The target is a DNA-deoxyinosine glycosylase from Methanomicrobiales, a DNA repair enzyme, and the sequence shown may be a single domain of it.

Target sequence: MSGLPPVVGPSPIILVLGSFPSVVSLRAQEYYGNPRNGFWRVMEALFGVPADRPYPERLEGLKAAGVALWDVVGACTRDGSSDASIREVAANDIPGFLDRHPTVSVVALNGRTAEHWLRRVHPAVWNRPGVQVLVLPSTSPANARLTIEEKIEAWRAVVGTGEKV

The starting design is an 84-residue minibinder: RRRRRRRRRRLRRIRILRVSEGDHDIEFALDEYEDDDGDIYYRIYFYDNDDGDPMDVDVFTDLDDALEDLDYLFSIIELLVRQQ

In silico complex, binder last:
Amino acid sequence: MSGLPPVVGPSPIILVLGSFPSVVSLRAQEYYGNPRNGFWRVMEALFGVPADRPYPERLEGLKAAGVALWDVVGACTRDGSSDASIREVAANDIPGFLDRHPTVSVVALNGRTAEHWLRRVHPAVWNRPGVQVLVLPSTSPANARLTIEEKIEAWRAVVGTGEKV
Amino acid sequence: RRRRRRRRRRLRRIRILRVSEGDHDIEFALDEYEDDDGDIYYRIYFYDNDDGDPMDVDVFTDLDDALEDLDYLFSIIELLVRQQ
Repeated sequence: MSGLPPVVGPSPIILVLGSFPSVVSLRAQEYYGNPRNGFWRVMEALFGVPADRPYPERLEGLKAAGVALWDVVGACTRDGSSDASIREVAANDIPGFLDRHPTVSVVALNGRTAEHWLRRVHPAVWNRPGVQVLVLPSTSPANARLTIEEKIEAWRAVVGTGEKV
Repeated sequence: RRRRRRRRRRLRRIRILRVSEGDHDIEFALDEYEDDDGDIYYRIYFYDNDDGDPMDVDVFTDLDDALEDLDYLFSIIELLVRQQ
């Protein structure tokens, strides 16, 4: 399997989806491993997961906060070939993930590219009972329209400011 | 202090790749930019058949990494589009 496996704890509330793995993330085997990506700064602001800790500690902090990570699109190489070239691409089974993790009530799409591909490969997720789909500004440094503070403010929607009953 | 907003200037277009299949007409671009500090970076983005703004993919400081990612990304999307 050439894509990153989902990161998920025992009781996920929020599933964060990127669009597809990058070569940099695959080489590092880390979600949002680019130091210019604001994702971990956003997670620190929302959930108290210190962005300057080693990656395994950051993952444990996210899992404890009920945050799962995956991508909409996965890629893999075929068995029996010494060539690492991509030979098969599949949409990750987001509906199956939601079936297996019924505690998830929010799907947070990290950017319009994730929205674009989820809409094309799993349109039914948008109408799934019990799940709210949020499209959020990309944390990628490619999104230069927004400051990190503006990204943090927009991402607060995932924690639900209507926290009262 | 007042470093809240990145300013960027597109310097040149490095590469364009296109795939057309069925209802999809997707164009990827890799462009070179300069920020306010004079540092060079590379941006990958694409258009898919609609009138909307381009969709950003990623940013790199190393051109070889950007080219490798573009080729990888293009292979993924080309295969995925054919499965639609």

The site combines a nonpolar patch around target F20, V73, I86, V89 and W117 with a helix bearing R112, T113, H116 and R120. It is flanked by target residues 21–27 and the loop around A142. The binder covers it with its second helix and strands 2 to 4.

All structures and binding outcomes here are computed estimates, and none has been measured. Each mutant is compared with the parent, meaning the best design up to that point.

## Mutant 1: R8M and M55H

Together, R8M and M55H rank worse than the parent. Binder R8, in a loop, hydrogen-bonds to the backbone of target A142 and touches A144, while methionine makes no lasting contact. On strand 4, histidine keeps M55's contacts with target R112 and H116. Binder V57 and F60 also lose their packing, and D65 its salt bridge to target R27. Either swap could be responsible.

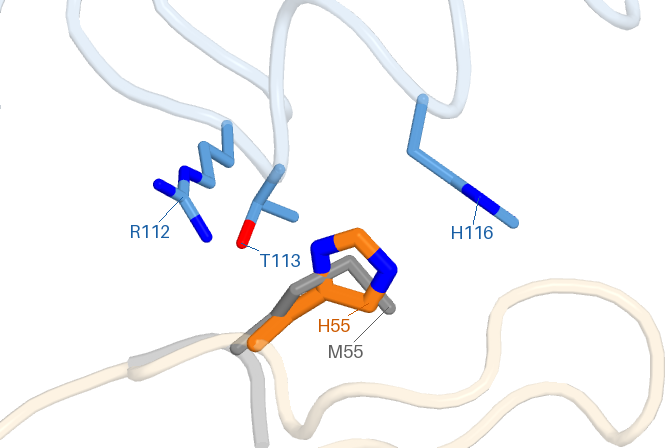
M55H beside target R112, T113 and H116, with the old side chain in gray, the new one in orange and the target in blue. Throughout, dashed lines are the polar contacts of just the one model drawn; only those that persist from model to model count as bonds in the text.

## Mutant 2: I76Y and L80Y

Swapping in I76Y and L80Y on helix 2 brings a predicted loss. Y76 keeps the isoleucine's contacts, adds target F20 and V73, and hydrogen-bonds to the backbone of G74. Y80 stays on target V89 and W117 but trades V73 for V121. Although it reaches more residues, the pair may be too bulky or polar for this nonpolar patch.

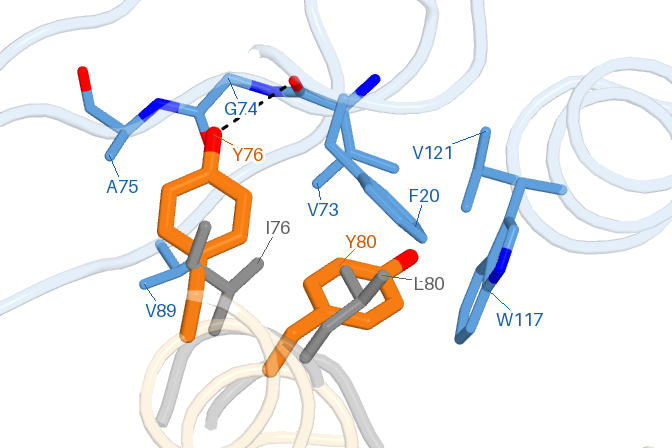
I76Y and L80Y among target F20, V73, G74, A75, V89, W117 and V121.

## Mutant 3: Q84E

Q84E leaves computed binding essentially unchanged. The binder's last residue only grazes target R120 and V121 in either form, so the added negative charge forms no salt bridge with the arginine. Binder R8 and V59 shed some contacts without evident cost.

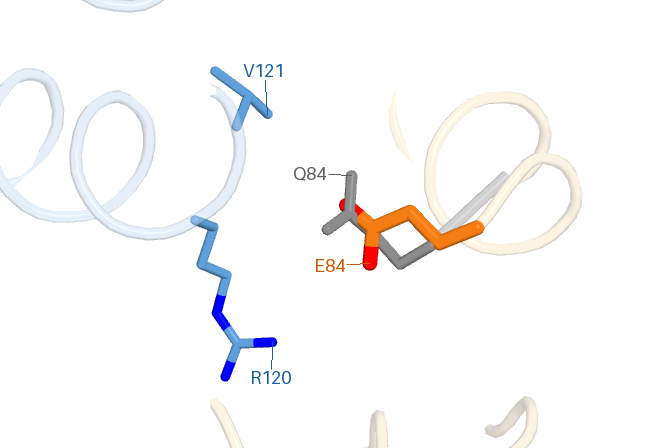
Q84E near target R120 and V121.

## Mutant 4: Y72D

With Y72D, the design ranks about level with the parent. The tyrosine on helix 2 rests against target V23, L26 and I86, whereas aspartate touches only M1. Further along the helix, binder L80 gains target V121 and binder V81 gains W117, which may offset the loss. The tyrosine ring appears dispensable in this parent.

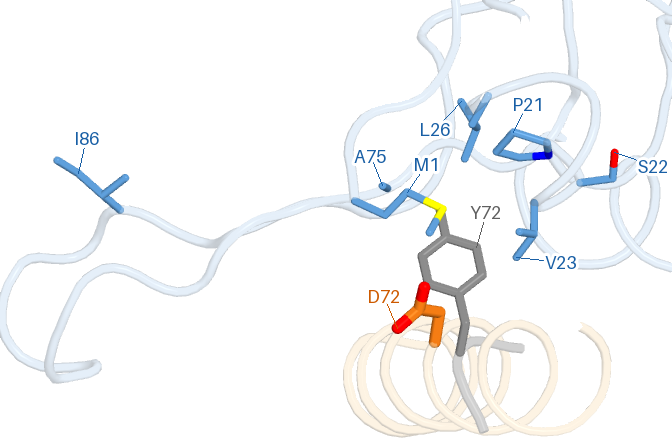
Y72D with target M1, P21, S22, V23, L26, A75 and I86.

## Mutant 5: F46M

F46M is predicted to improve binding. On strand 3, phenylalanine lies against target T113 and H116, while methionine meets H116 and W117. A flexible nonpolar chain plausibly follows this helix surface better than a rigid ring. Binder P54 gains a backbone hydrogen bond to target R112, although binder D56 and V59 lose theirs to T113 and N34. This mutant becomes the parent.

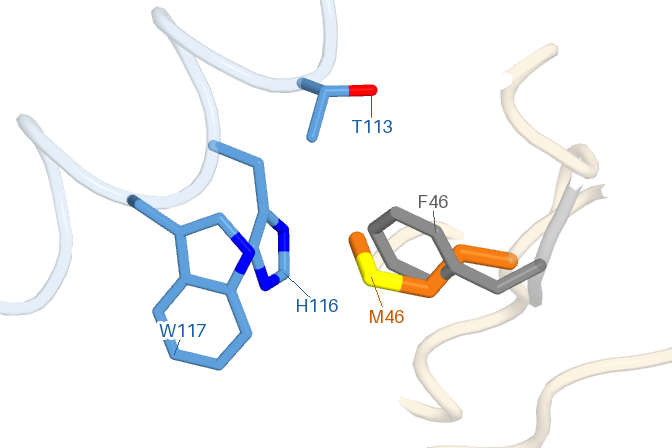
F46M against target T113, H116 and W117.

## Mutant 6: L79G

Computed binding holds steady with L79G. Leucine on helix 2 covers target I86 and V89, and glycine retains only a faint contact with V89. Since the whole side chain can go, the leucine probably contributes little. The parent keeps L79.

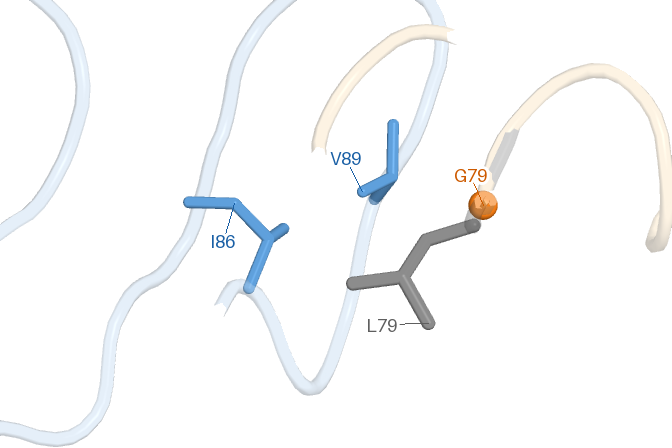
L79G next to target I86 and V89.

## Mutant 7: L79K

L79K gives a predicted gain. Lysine touches the same target I86 and V89 as leucine and forms no new polar bond, so the contacts do not explain the result. Its hydrocarbon stem may preserve the packing while its charged tip suits solvent or the acid-rich binder. K79 is carried forward with M46.

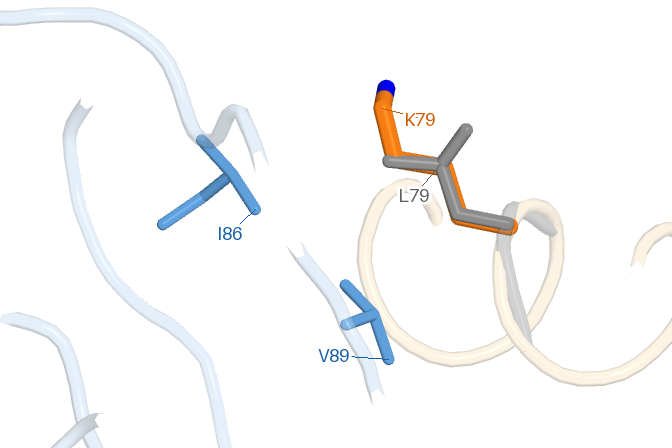
L79K alongside target I86 and V89.

## Mutant 8: G22L

G22L ranks far worse. Neither residue makes a stable target contact from this binder loop, and the only contact lost is one that binder M46 makes with target T113 in the current parent. That hardly accounts for so large a drop. Glycine allows backbone angles that leucine disfavors, so the swap may distort the turn leading into strand 2.

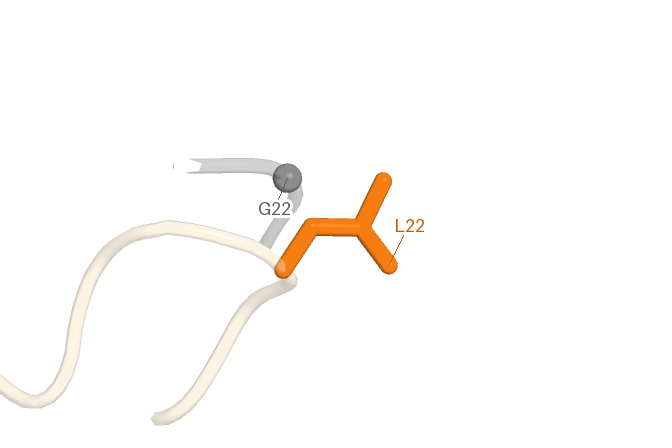
G22L, with no target residue close enough to draw.

## Mutant 9: Y72W and V81W

Computed binding goes down with Y72W and V81W. In this parent, binder Y72 hydrogen-bonds to the backbone of target P21. Tryptophan keeps that bond and the V23 and L26 contacts, adding S22 and A75 but losing I86. Binder V81 sits against target W117, whereas W81 only brushes W117 and R120. Binder I77 also leaves target F20, despite a few gains elsewhere. The large ring at 81 may unseat the helix end, but the two swaps are not separated here.

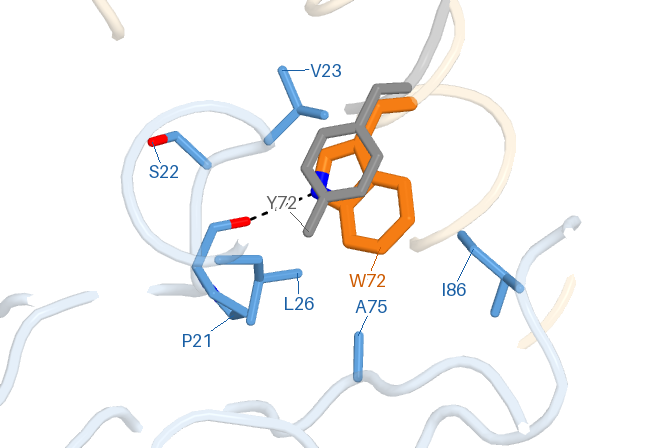
Y72W with target P21, S22, V23, L26, A75 and I86.

## Mutant 10: V19F and Y72H

The combination of V19F and Y72H is predicted to impair binding. Position 19, on binder strand 1, stays clear of the target before and after. H72 keeps the hydrogen bond to target P21 and exchanges L26 for S22. Binder D65 gains a salt bridge to target R27, while binder M46 loses T113. These modest shifts leave the cause open: F19 might disturb the binder's fold, or histidine might fit its pocket poorly.

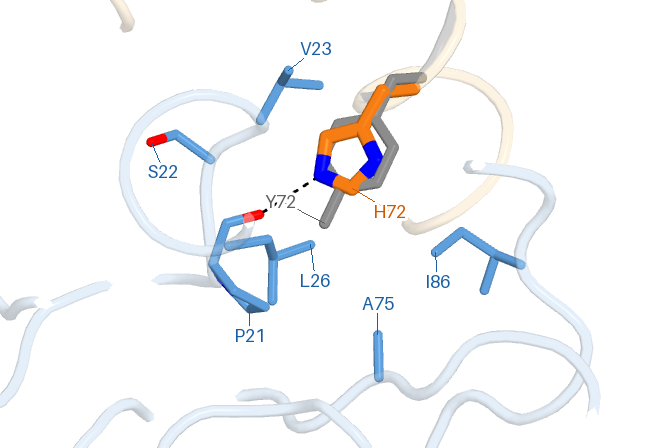
Y72H with target P21, S22, V23, L26, A75 and I86.

## Mutant 11: I76M

I76M makes no appreciable difference to the ranking. Isoleucine contacts target A75 and V89 in this parent, and methionine extends to F20 and V73 as well. The patch seems to accept either aliphatic shape without rewarding the extra reach, and I76 stays.

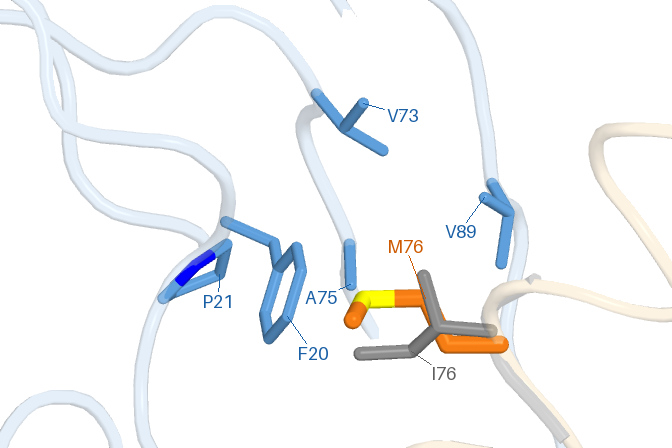
I76M among target F20, P21, V73, A75 and V89.

## Mutant 12: R43V

R43V produces a predicted loss. From strand 3, the parent's arginine hydrogen-bonds to the backbone of target A142. Valine is short, has no side-chain donor and scarcely reaches that residue. With no other swap present, the loss belongs to this position and probably reflects the missing link to the target loop.

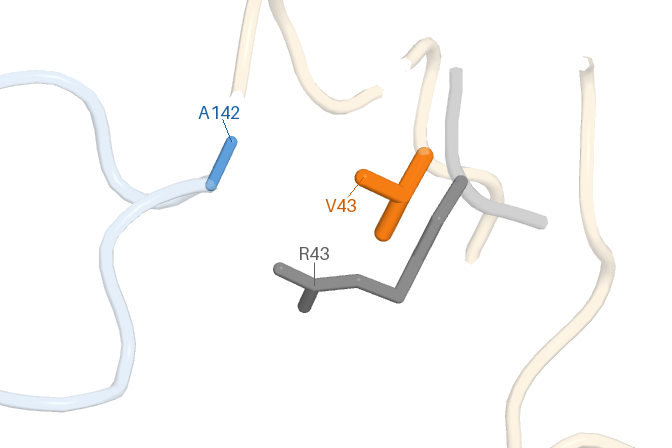
R43V near target A142.

## Mutant 13: R43L and M55Q

Computed binding falls sharply with R43L and M55Q. Leucine at 43 makes no sustained target contact. Binder M55 lies across target R112, T113 and H116, while glutamine keeps R112, hydrogen-bonds to the side chain and backbone of T113, and gives up H116. Binder P54 loses its backbone bond to target R112, although binder D48 gains a hydrogen bond to H116. R43V suggests that removing the arginine is part of the cost, but the share due to Q55 is unknown.

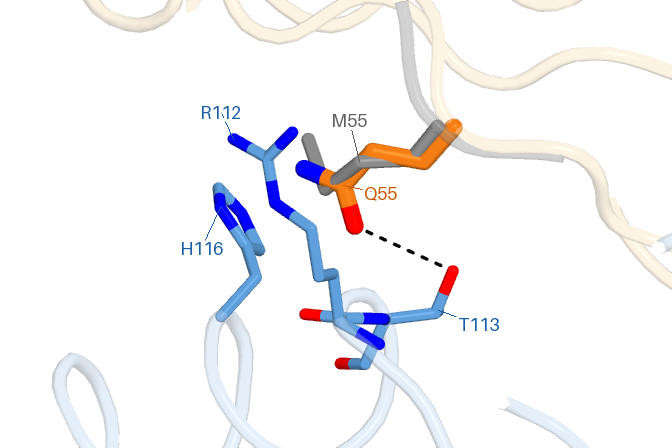
M55Q against target R112, T113 and H116.

## Mutant 14: V59A and Y72W

Paired, V59A and Y72W rank better. On strand 4, alanine keeps valine's contacts with target P141 and A142 and restores the backbone hydrogen bond to N34. Nearby, binder V57 gains a backbone bond to target S140, binder D58 bonds to N34, and binder D56 touches N143. The smaller side chain may let the strand settle closer.

W72 retains all of the tyrosine's contacts, including target I86 this time, and adds S22, A75 and T77. Because Y72W also appears in a pair that ranks worse, its value may depend on its partner, and neither swap can take sole credit. Both are carried forward.

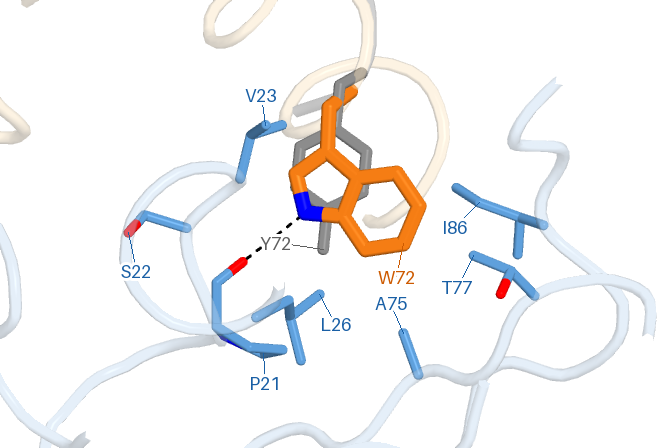
Y72W among target P21, S22, V23, L26, A75, T77 and I86.

## Mutant 15: D56P and V81I

The ranking barely moves with D56P and V81I. Proline on strand 4 stays against target A142 and N143 but loses the aspartate's salt bridge to R145 and its backbone hydrogen bond to T113. Isoleucine at 81 touches target W117 as valine does, and binder I76 loses target V89. The polar bonds at 56 look expendable, unless the extra rigidity or I81 compensates.

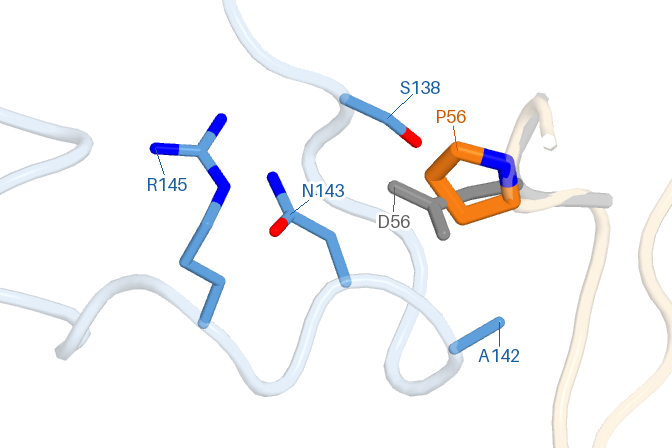
D56P beside target S138, A142, N143 and R145.

## Mutant 16: D23E

D23E is neutral for predicted binding. Neither acid holds a contact with the target. Unlike the swap at neighboring binder G22, this one preserves charge and adds only a methylene, which the loop apparently accommodates.

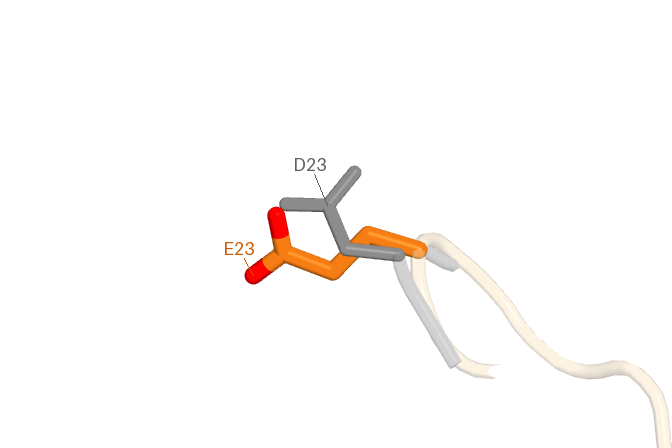
D23E, with no target residue near enough to be shown.

## The final design

The best design is mutant 14, carrying F46M, V59A, Y72W and L79K. It ranks far better than the start, and its interface is predicted with confidence.

Final sequence: RRRRRRRRRRLRRIRILRVSEGDHDIEFALDEYEDDDGDIYYRIYMYDNDDGDPMDVDAFTDLDDALEDLDWLFSIIEKLVRQQ

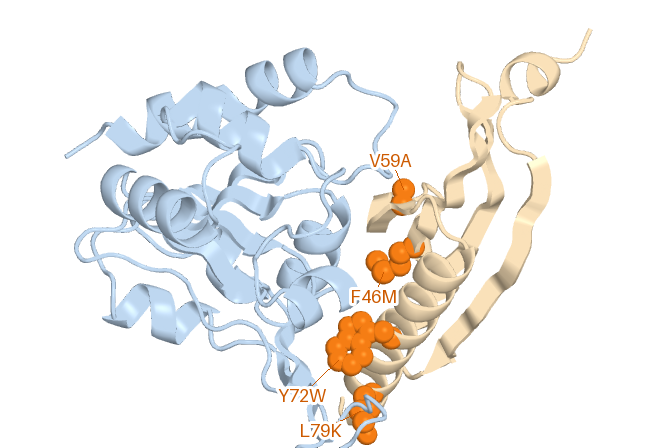
The whole final complex, with the target in pale blue, the binder in pale orange and side chains that differ from the start as orange spheres.

## What the target wants

The predictions favor an aliphatic helix face, with binder L73, I76, I77, L80 and V81 covering target F20, V73, V89 and W117. Methionine is tolerated at 76, while tyrosines at 76 and 80 together are disfavored, as is the pair containing W81. Lysine is preferred at 79. Tryptophan at 72 works alongside A59, though the neutral aspartate swap argues that a ring is not essential.

On the sheet, the predictions favor methionine over phenylalanine at binder 46, against target H116 and W117, and arginine at binder 43, reaching A142. Strand 4 in the best design has a small residue at 59 and backbone bonds to target N34, T113 and S140. M55 is prudent to keep, although its replacements appear only in pairs. Binder D48 and E68 form salt bridges with target R120 and R27, but neither is varied.

Avoid nonpolar replacements for binder R43 and bulk at binder G22, even though that glycine holds no target contact. Added contacts alone are a poor guide, since several mutants make new ones without a predicted gain.